Designing a minibinder against an acyl carrier protein

The target is an acyl carrier protein from Paenibacillus.

Target sequence: MMTVKYEEVENYLYNILQDRLELFGVTRGDFTDSFQLLPGVVDSIGFLELVAQVEQNFEVEMDFEHSDPEQYTKLAGFIQCIKGF

Starting binder sequence: SLEARGDAAIEEAIRRHREQHGEVELPEDAVKARLRRRLKREPDPARVLGDAPVLVARYVRVTRELDALAQ

Structure prediction before any mutation:
Amino acid sequence: MMTVKYEEVENYLYNILQDRLELFGVTRGDFTDSFQLLPGVVDSIGFLELVAQVEQNFEVEMDFEHSDPEQYTKLAGFIQCIKGF
Amino acid sequence: SLEARGDAAIEEAIRRHREQHGEVELPEDAVKARLRRRLKREPDPARVLGDAPVLVARYVRVTRELDALAQ
Repeated sequence: MMTVKYEEVENYLYNILQDRLELFGVTRGDFTDSFQLLPGVVDSIGFLELVAQVEQNFEVEMDFEHSDPEQYTKLAGFIQCIKGF
Repeated sequence: SLEARGDAAIEEAIRRHREQHGEVELPEDAVKARLRRRLKREPDPARVLGDAPVLVARYVRVTRELDALAQ
């Protein structure tokens, strides 16, 4: 089993969201633990597609049943929902 | 293939959900991807395929919760 590091997921997210982040004026330095992925940058469908992309790229499963939307839509909360993290 | 069976199960579960509860929006490709990953991990594909309606209902619910947050 490959160990997934927080920073690797964070960098992946920044790269796949880059065009949207530029549109919203979000710099790499603004892309911090408390950054809200939703609302704004992605909509509800886009957020769940983002989940699928992370799960596929890192071959992991994410679980949101033990967190509320306000927490798991933050960058840090999102990444911490990866099972075994 | 087992992946095609998984995709078909999701499509049927969505169709039945819409018949029973009306039109809903959900990330169909994401739901299919999730079921496919579970099919790869589970020794009993019939059980995983049978969970398609539960998975669909879950994604519908989460989509609604995210829509509410985005307002």

All structures and shifts in binding described here are computed predictions, with no measurement to confirm them.

The first mutant of the binder, Arg5Glu/Val62Ile, is neither favored nor disfavored by the calculation. Position 5, in helix 1, has no stable contact with the target, and position 62, in helix 3, rests against target Leu48 as either valine or isoleucine. The starting binder remains the parent sequence, which is replaced only when a mutant is favored over it.

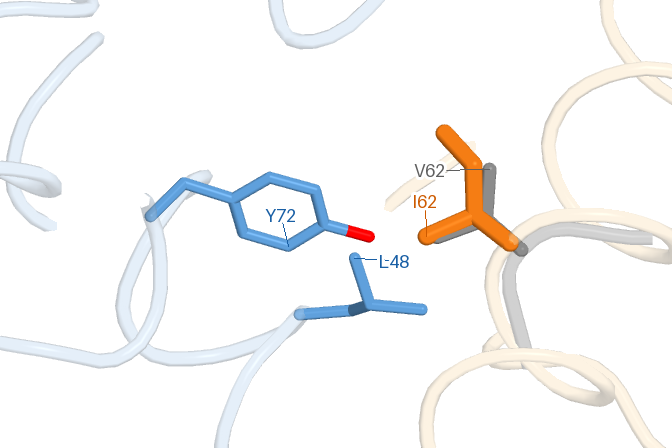
Val62Ile beside target Leu48 and Tyr72, with the old side chain gray, the new one orange and target residues blue. In every panel, a dashed line is a polar contact in that particular model; the text counts only contacts that most of the models share.

Ala30Lys/Tyr59Phe is disfavored. The lysine, in helix 2, reaches target Glu49 and Ala52 but forms no salt bridge. Position 59, in helix 3, loses its light touch on target Leu48, and binder Pro27 parts from target Ile45, which may outweigh the new contacts.

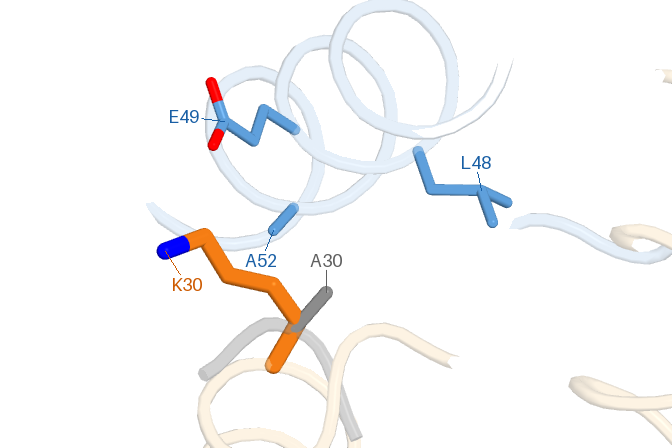
Ala30Lys with target Leu48, Glu49 and Ala52.

The calculation strongly disfavors Thr63Trp/Leu66Phe. In the parent sequence, Leu66 of helix 3 nestles among target Leu38, Ser44, Phe47, Leu48 and Tyr72, while Thr63 only grazes the surface. Two aromatic rings may overcrowd this largely nonpolar patch, but the mutant cannot be placed reliably on the target.

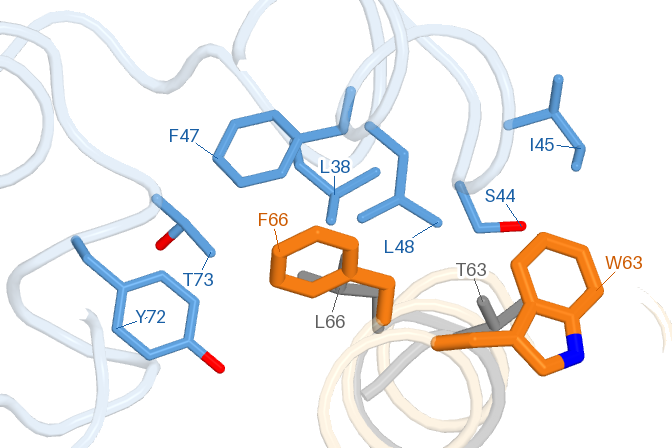
Thr63Trp and Leu66Phe among target Leu38, Ser44, Ile45, Phe47, Leu48 and Tyr72.

Val62Ile/Leu66Val is also strongly disfavored. The shorter Val66 keeps most of leucine's partners but loses target Leu48, and binder Leu69 leaves target Leu38. Since Val62Ile was tolerated earlier, suspicion falls on Val66, which probably fills the pocket less well.

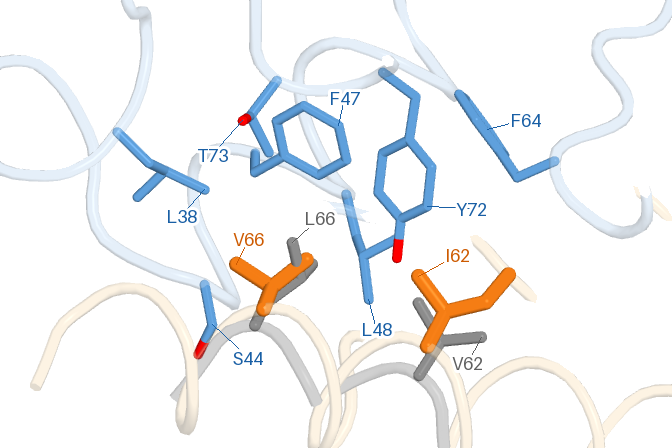
Val62Ile and Leu66Val near target Leu38, Phe47, Leu48 and Tyr72.

Pro27Leu/Leu66Ala is disfavored by a wide margin, and no dependable complex emerges. Alanine removes most of the pocket-filling side chain, while the binder's loop loses a rigid proline that lay against target Ile45 and Leu48. Either loss could matter.

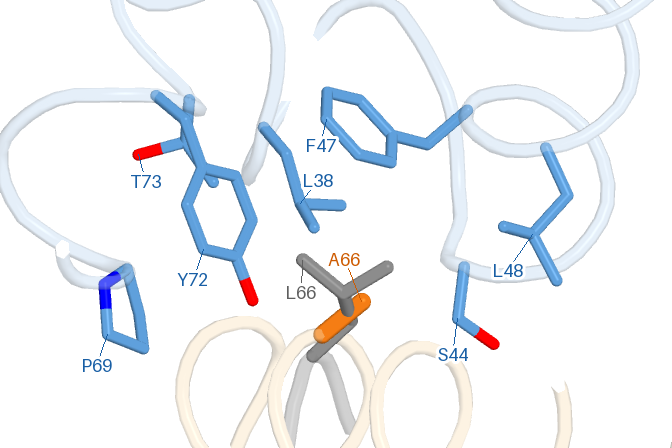
Leu66Ala with target Leu38, Ser44, Phe47, Leu48 and Tyr72.

Leu35Ile/Thr63Ile is favored and becomes the parent sequence. Position 35, in helix 2, has no lasting target contact, but Ile63 settles onto target Leu48, which threonine only brushed. Binder Tyr59 also gains that leucine as Leu66 releases it, and binder Val62 reaches target Tyr72. Replacing a hydroxyl with hydrocarbon plausibly suits this surface, although neither change is tested alone.

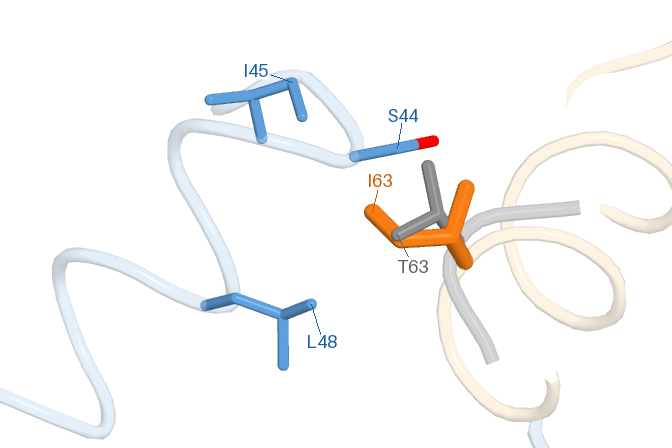
Thr63Ile beside target Ser44, Ile45 and Leu48.

Arg5Glu/Val62Ile, tried again on this new parent sequence, is favored and carried forward. Glu5 stays clear of the target, and Ile62 keeps target Leu48 while losing target Tyr72, so the contacts do not explain the gain. The value of this pair evidently depends on the surrounding sequence, perhaps on the neighboring Ile63.

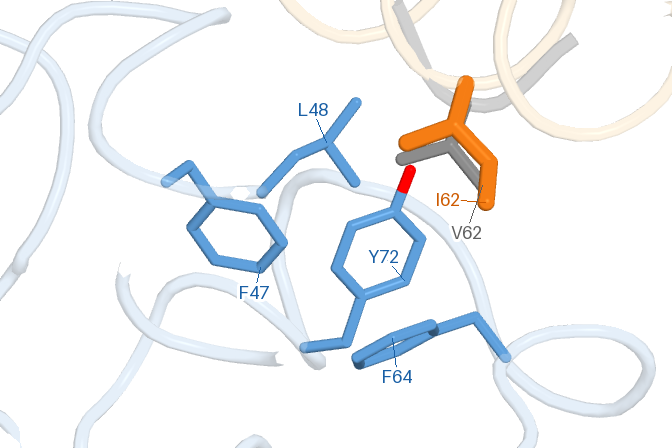
Val62Ile with target Phe47, Leu48, Phe64 and Tyr72.

The calculation strongly disfavors Ala30Met/Glu65Val. Methionine spreads over target Leu48, Glu49 and Ala52, while Val65, in helix 3, keeps target Pro69 but cannot make glutamate's hydrogen bond to target Tyr72. Binder Glu25, Tyr59 and Leu66 each lose a partner, suggesting that the added contacts come at the expense of the existing fit.

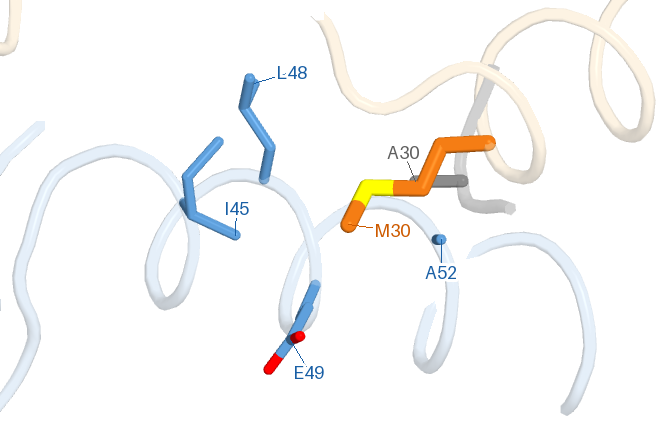
Ala30Met near target Ile45, Leu48, Glu49 and Ala52.

Arg61Met/Ile63Val, both in helix 3, is heavily disfavored. Methionine gives up a salt bridge to target Glu65, valine no longer holds target Leu48, and the binder shifts on the target. The costs of lost charge and lost bulk cannot be separated here.

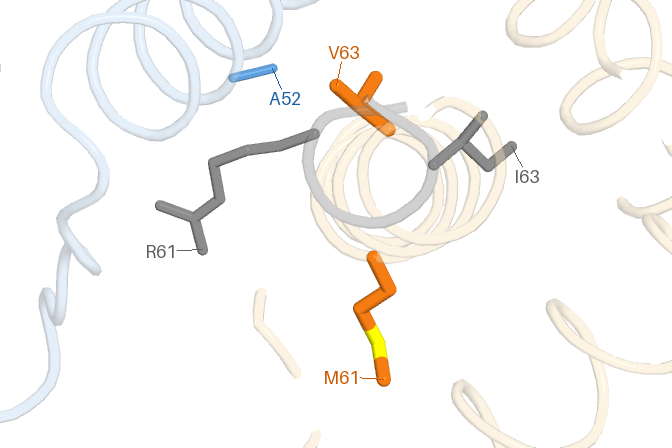
Arg61Met and Ile63Val with target Ala52, the old binder superimposed on the new pose.

The calculation favors Val31Leu/Glu65Asp, and both changes join the parent sequence. Position 31, in helix 2, makes no persistent target contact. The shorter Asp65 keeps target Pro69 without the hydrogen bond to target Tyr72, and binder Arg37 loses a salt bridge to target Glu55. Binder Ile63, however, now also meets target Ser44 and Ile45, so better seating of helix 3 may repay those losses.

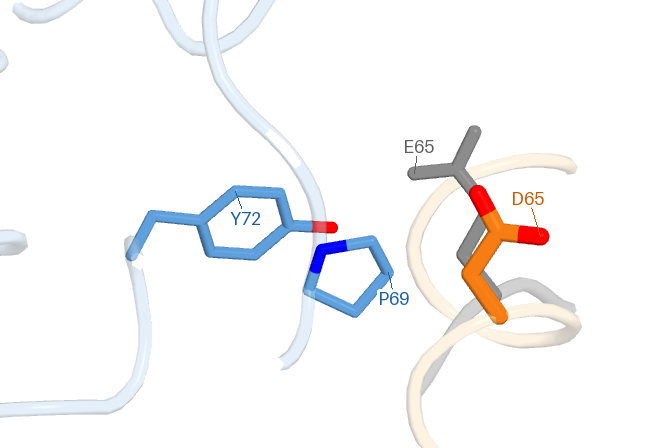
Glu65Asp beside target Pro69 and Tyr72.

Arg38Asn/Leu66Trp is strongly disfavored and yields no trustworthy bound model. Neutral asparagine cannot replace the salt bridge from Arg38, in helix 2, to target Glu61, and tryptophan is probably too large for the leucine's pocket.

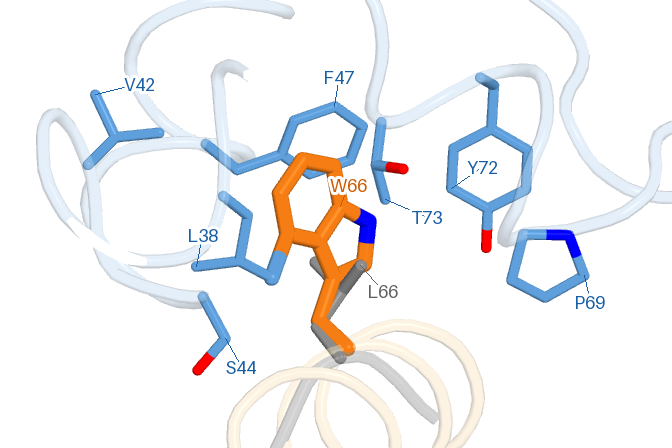
Leu66Trp among target Leu38, Ser44, Phe47 and Tyr72.

Glu25Val/Pro27Ala, a pair of loop changes, is disfavored. Valine lies against target Ile45 as glutamate did, but alanine loses proline's contact there and keeps only target Leu48. The proline ring may supply both nonpolar surface and loop stiffness.

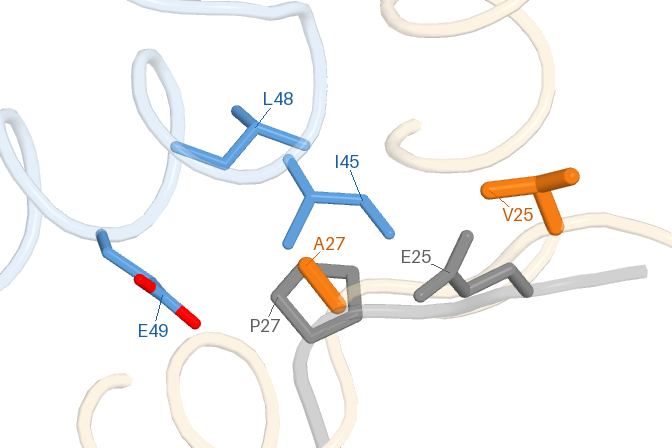
Glu25Val and Pro27Ala with target Ile45, Leu48 and Glu49.

Arg37Asp/Asp65Asn is disfavored by a large margin. Position 37, in helix 2, loses its hydrogen bond to the backbone of target Glu55, and binder Arg34 lets go of target Glu61 and Met62. A carboxylate facing this acidic region is likely to be repelled. Asn65 restores a hydrogen bond to target Tyr72 without rescuing the mutant.

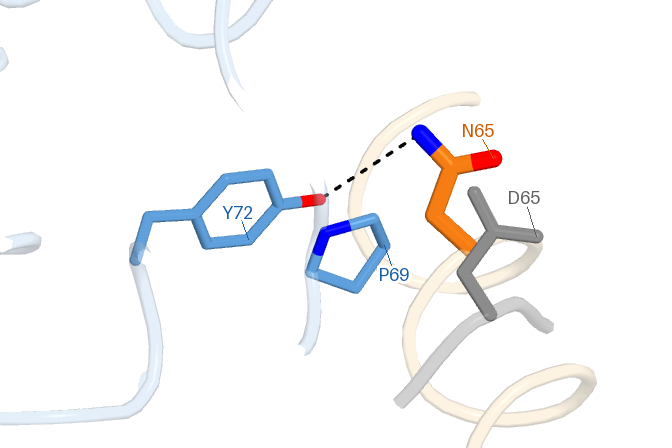
Asp65Asn beside target Pro69 and Tyr72.

The calculation strongly disfavors Arg41His/Leu66Phe. Histidine drops another helix 2 salt bridge to target Glu61, and phenylalanine trades target Tyr72 for Thr73. The ring can enter the pocket in this model, but it may match the shape less well than leucine.

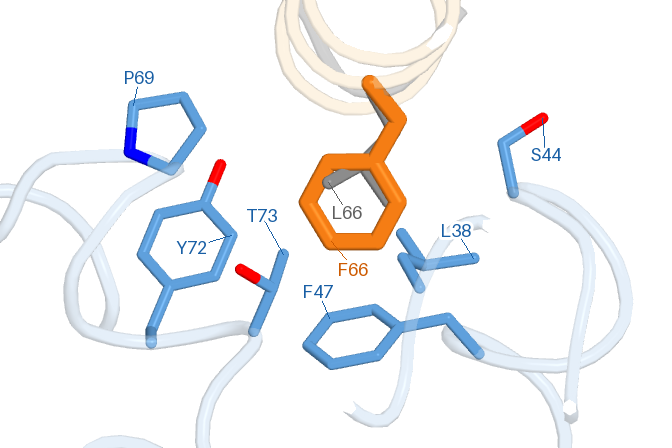
Leu66Phe with target Leu38, Ser44, Phe47, Tyr72 and Thr73.

Leu66Ala/Ala70Arg is likewise heavily disfavored. Ala66 retains only target Leu38, abandoning target Ser44, Phe47 and Tyr72. Arg70, near the binder's end, leans on target Pro39, but this peripheral contact seems a poor exchange for a filled pocket.

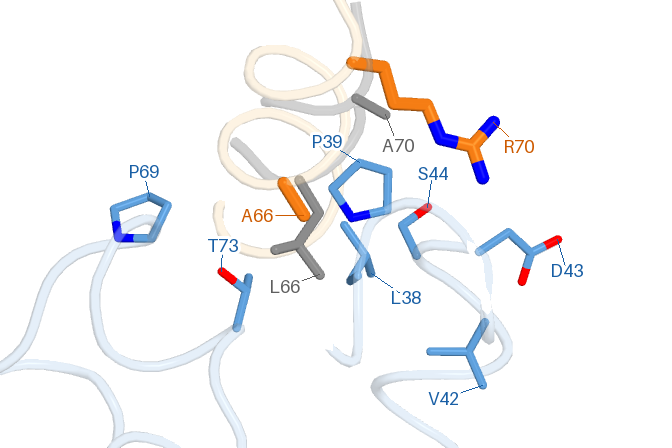
Leu66Ala and Ala70Arg near target Leu38, Pro39 and Ser44.

Tyr59Met/Leu69Asn is strongly disfavored. Methionine preserves the contact with target Leu48. Leu69, late in helix 3, spanned target Pro69, Glu70 and Thr73, whereas polar asparagine touches only the proline. Binder Ile63 also loses target Ser44 and Ile45, so thinner packing along the helix is a likely cause.

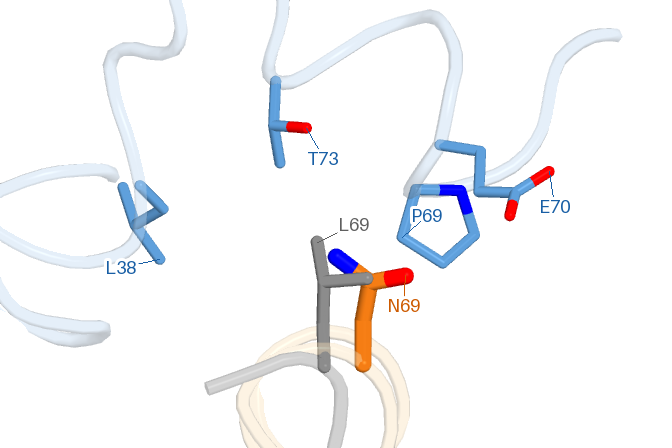
Leu69Asn with target Leu38, Pro69, Glu70 and Thr73.

Pro27Tyr/Tyr59Phe is sharply disfavored as well. Tyr27 exchanges target Ile45 for Glu49, and Phe59 stays on target Leu48. Binder Ile62 and Ile63 both lose former partners, hinting that the changes unsettle helix 3.

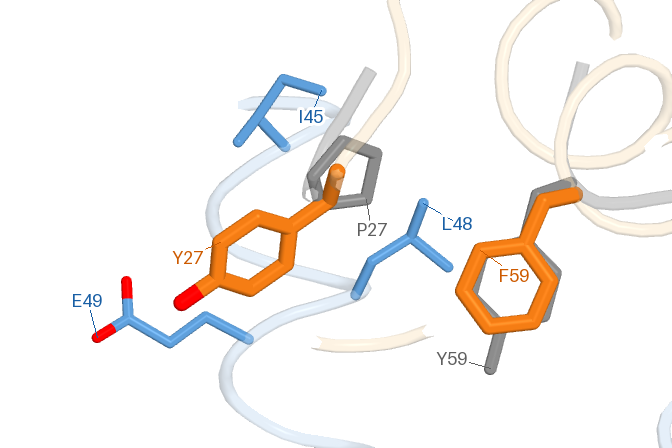
Pro27Tyr and Tyr59Phe beside target Ile45, Leu48 and Glu49.

The calculation strongly disfavors Tyr59Ile/Ile62Met. Both new side chains keep target Leu48, and the longer methionine adds target Phe64 and Tyr72. Yet binder Arg34 and Arg41 lose their salt bridges to target Glu61, so extra packing on one helix appears to cost charge pairing on the other.

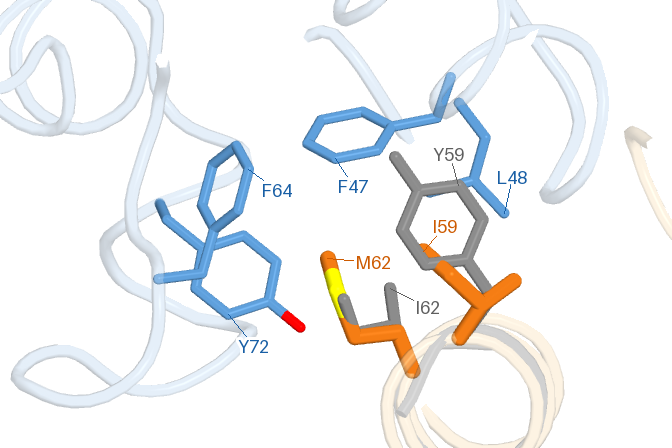
Tyr59Ile and Ile62Met with target Phe47, Leu48, Phe64 and Tyr72.

The best design therefore carries Arg5Glu/Val31Leu/Leu35Ile/Val62Ile/Thr63Ile/Glu65Asp. The calculation favors it strongly over the starting binder and models its interface with confidence.

Final sequence: SLEAEGDAAIEEAIRRHREQHGEVELPEDALKARIRRRLKREPDPARVLGDAPVLVARYVRIIRDLDALAQ

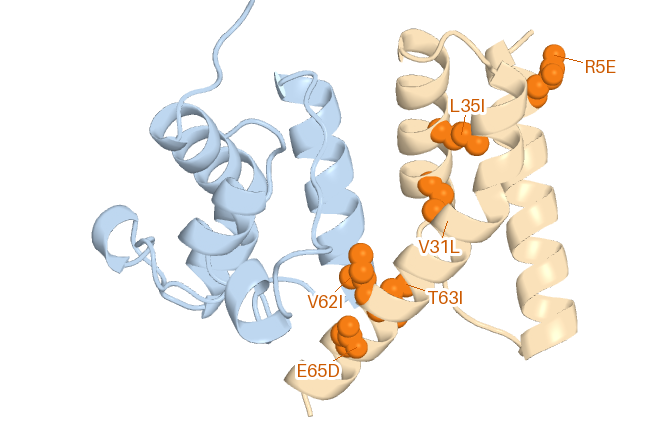
The final complex, with the target pale blue, the binder pale orange and side chains that differ from the start as orange spheres.

Against this target, the predictions favor a helix of medium-sized aliphatic side chains laid across the nonpolar patch. Binder Leu66 sits among target Leu38, Ser44, Phe47 and Tyr72, and binder Leu69 covers target Pro69, Glu70 and Thr73. Binder Ile62 and Ile63 join Tyr59 and the loop's Pro27 around target Leu48. At the edges, the favored design sets Asp65 against target Pro69 and hydrogen-bonds Asp67 to target Ser44.

The predictions also favor arginines opposite the target's acidic residues: Arg34, Arg38 and Arg41 at target Glu61, Arg34 and Arg37 at target Glu55, and Arg58 at target Glu65. Although paired changes leave individual effects uncertain, the results argue against shrinking or enlarging Leu66, replacing Pro27 or Tyr59, making position 69 polar, lengthening Ala30, or removing positive charge from the interface. Added contacts tend to be disfavored when they displace this combination of nonpolar packing and salt bridges.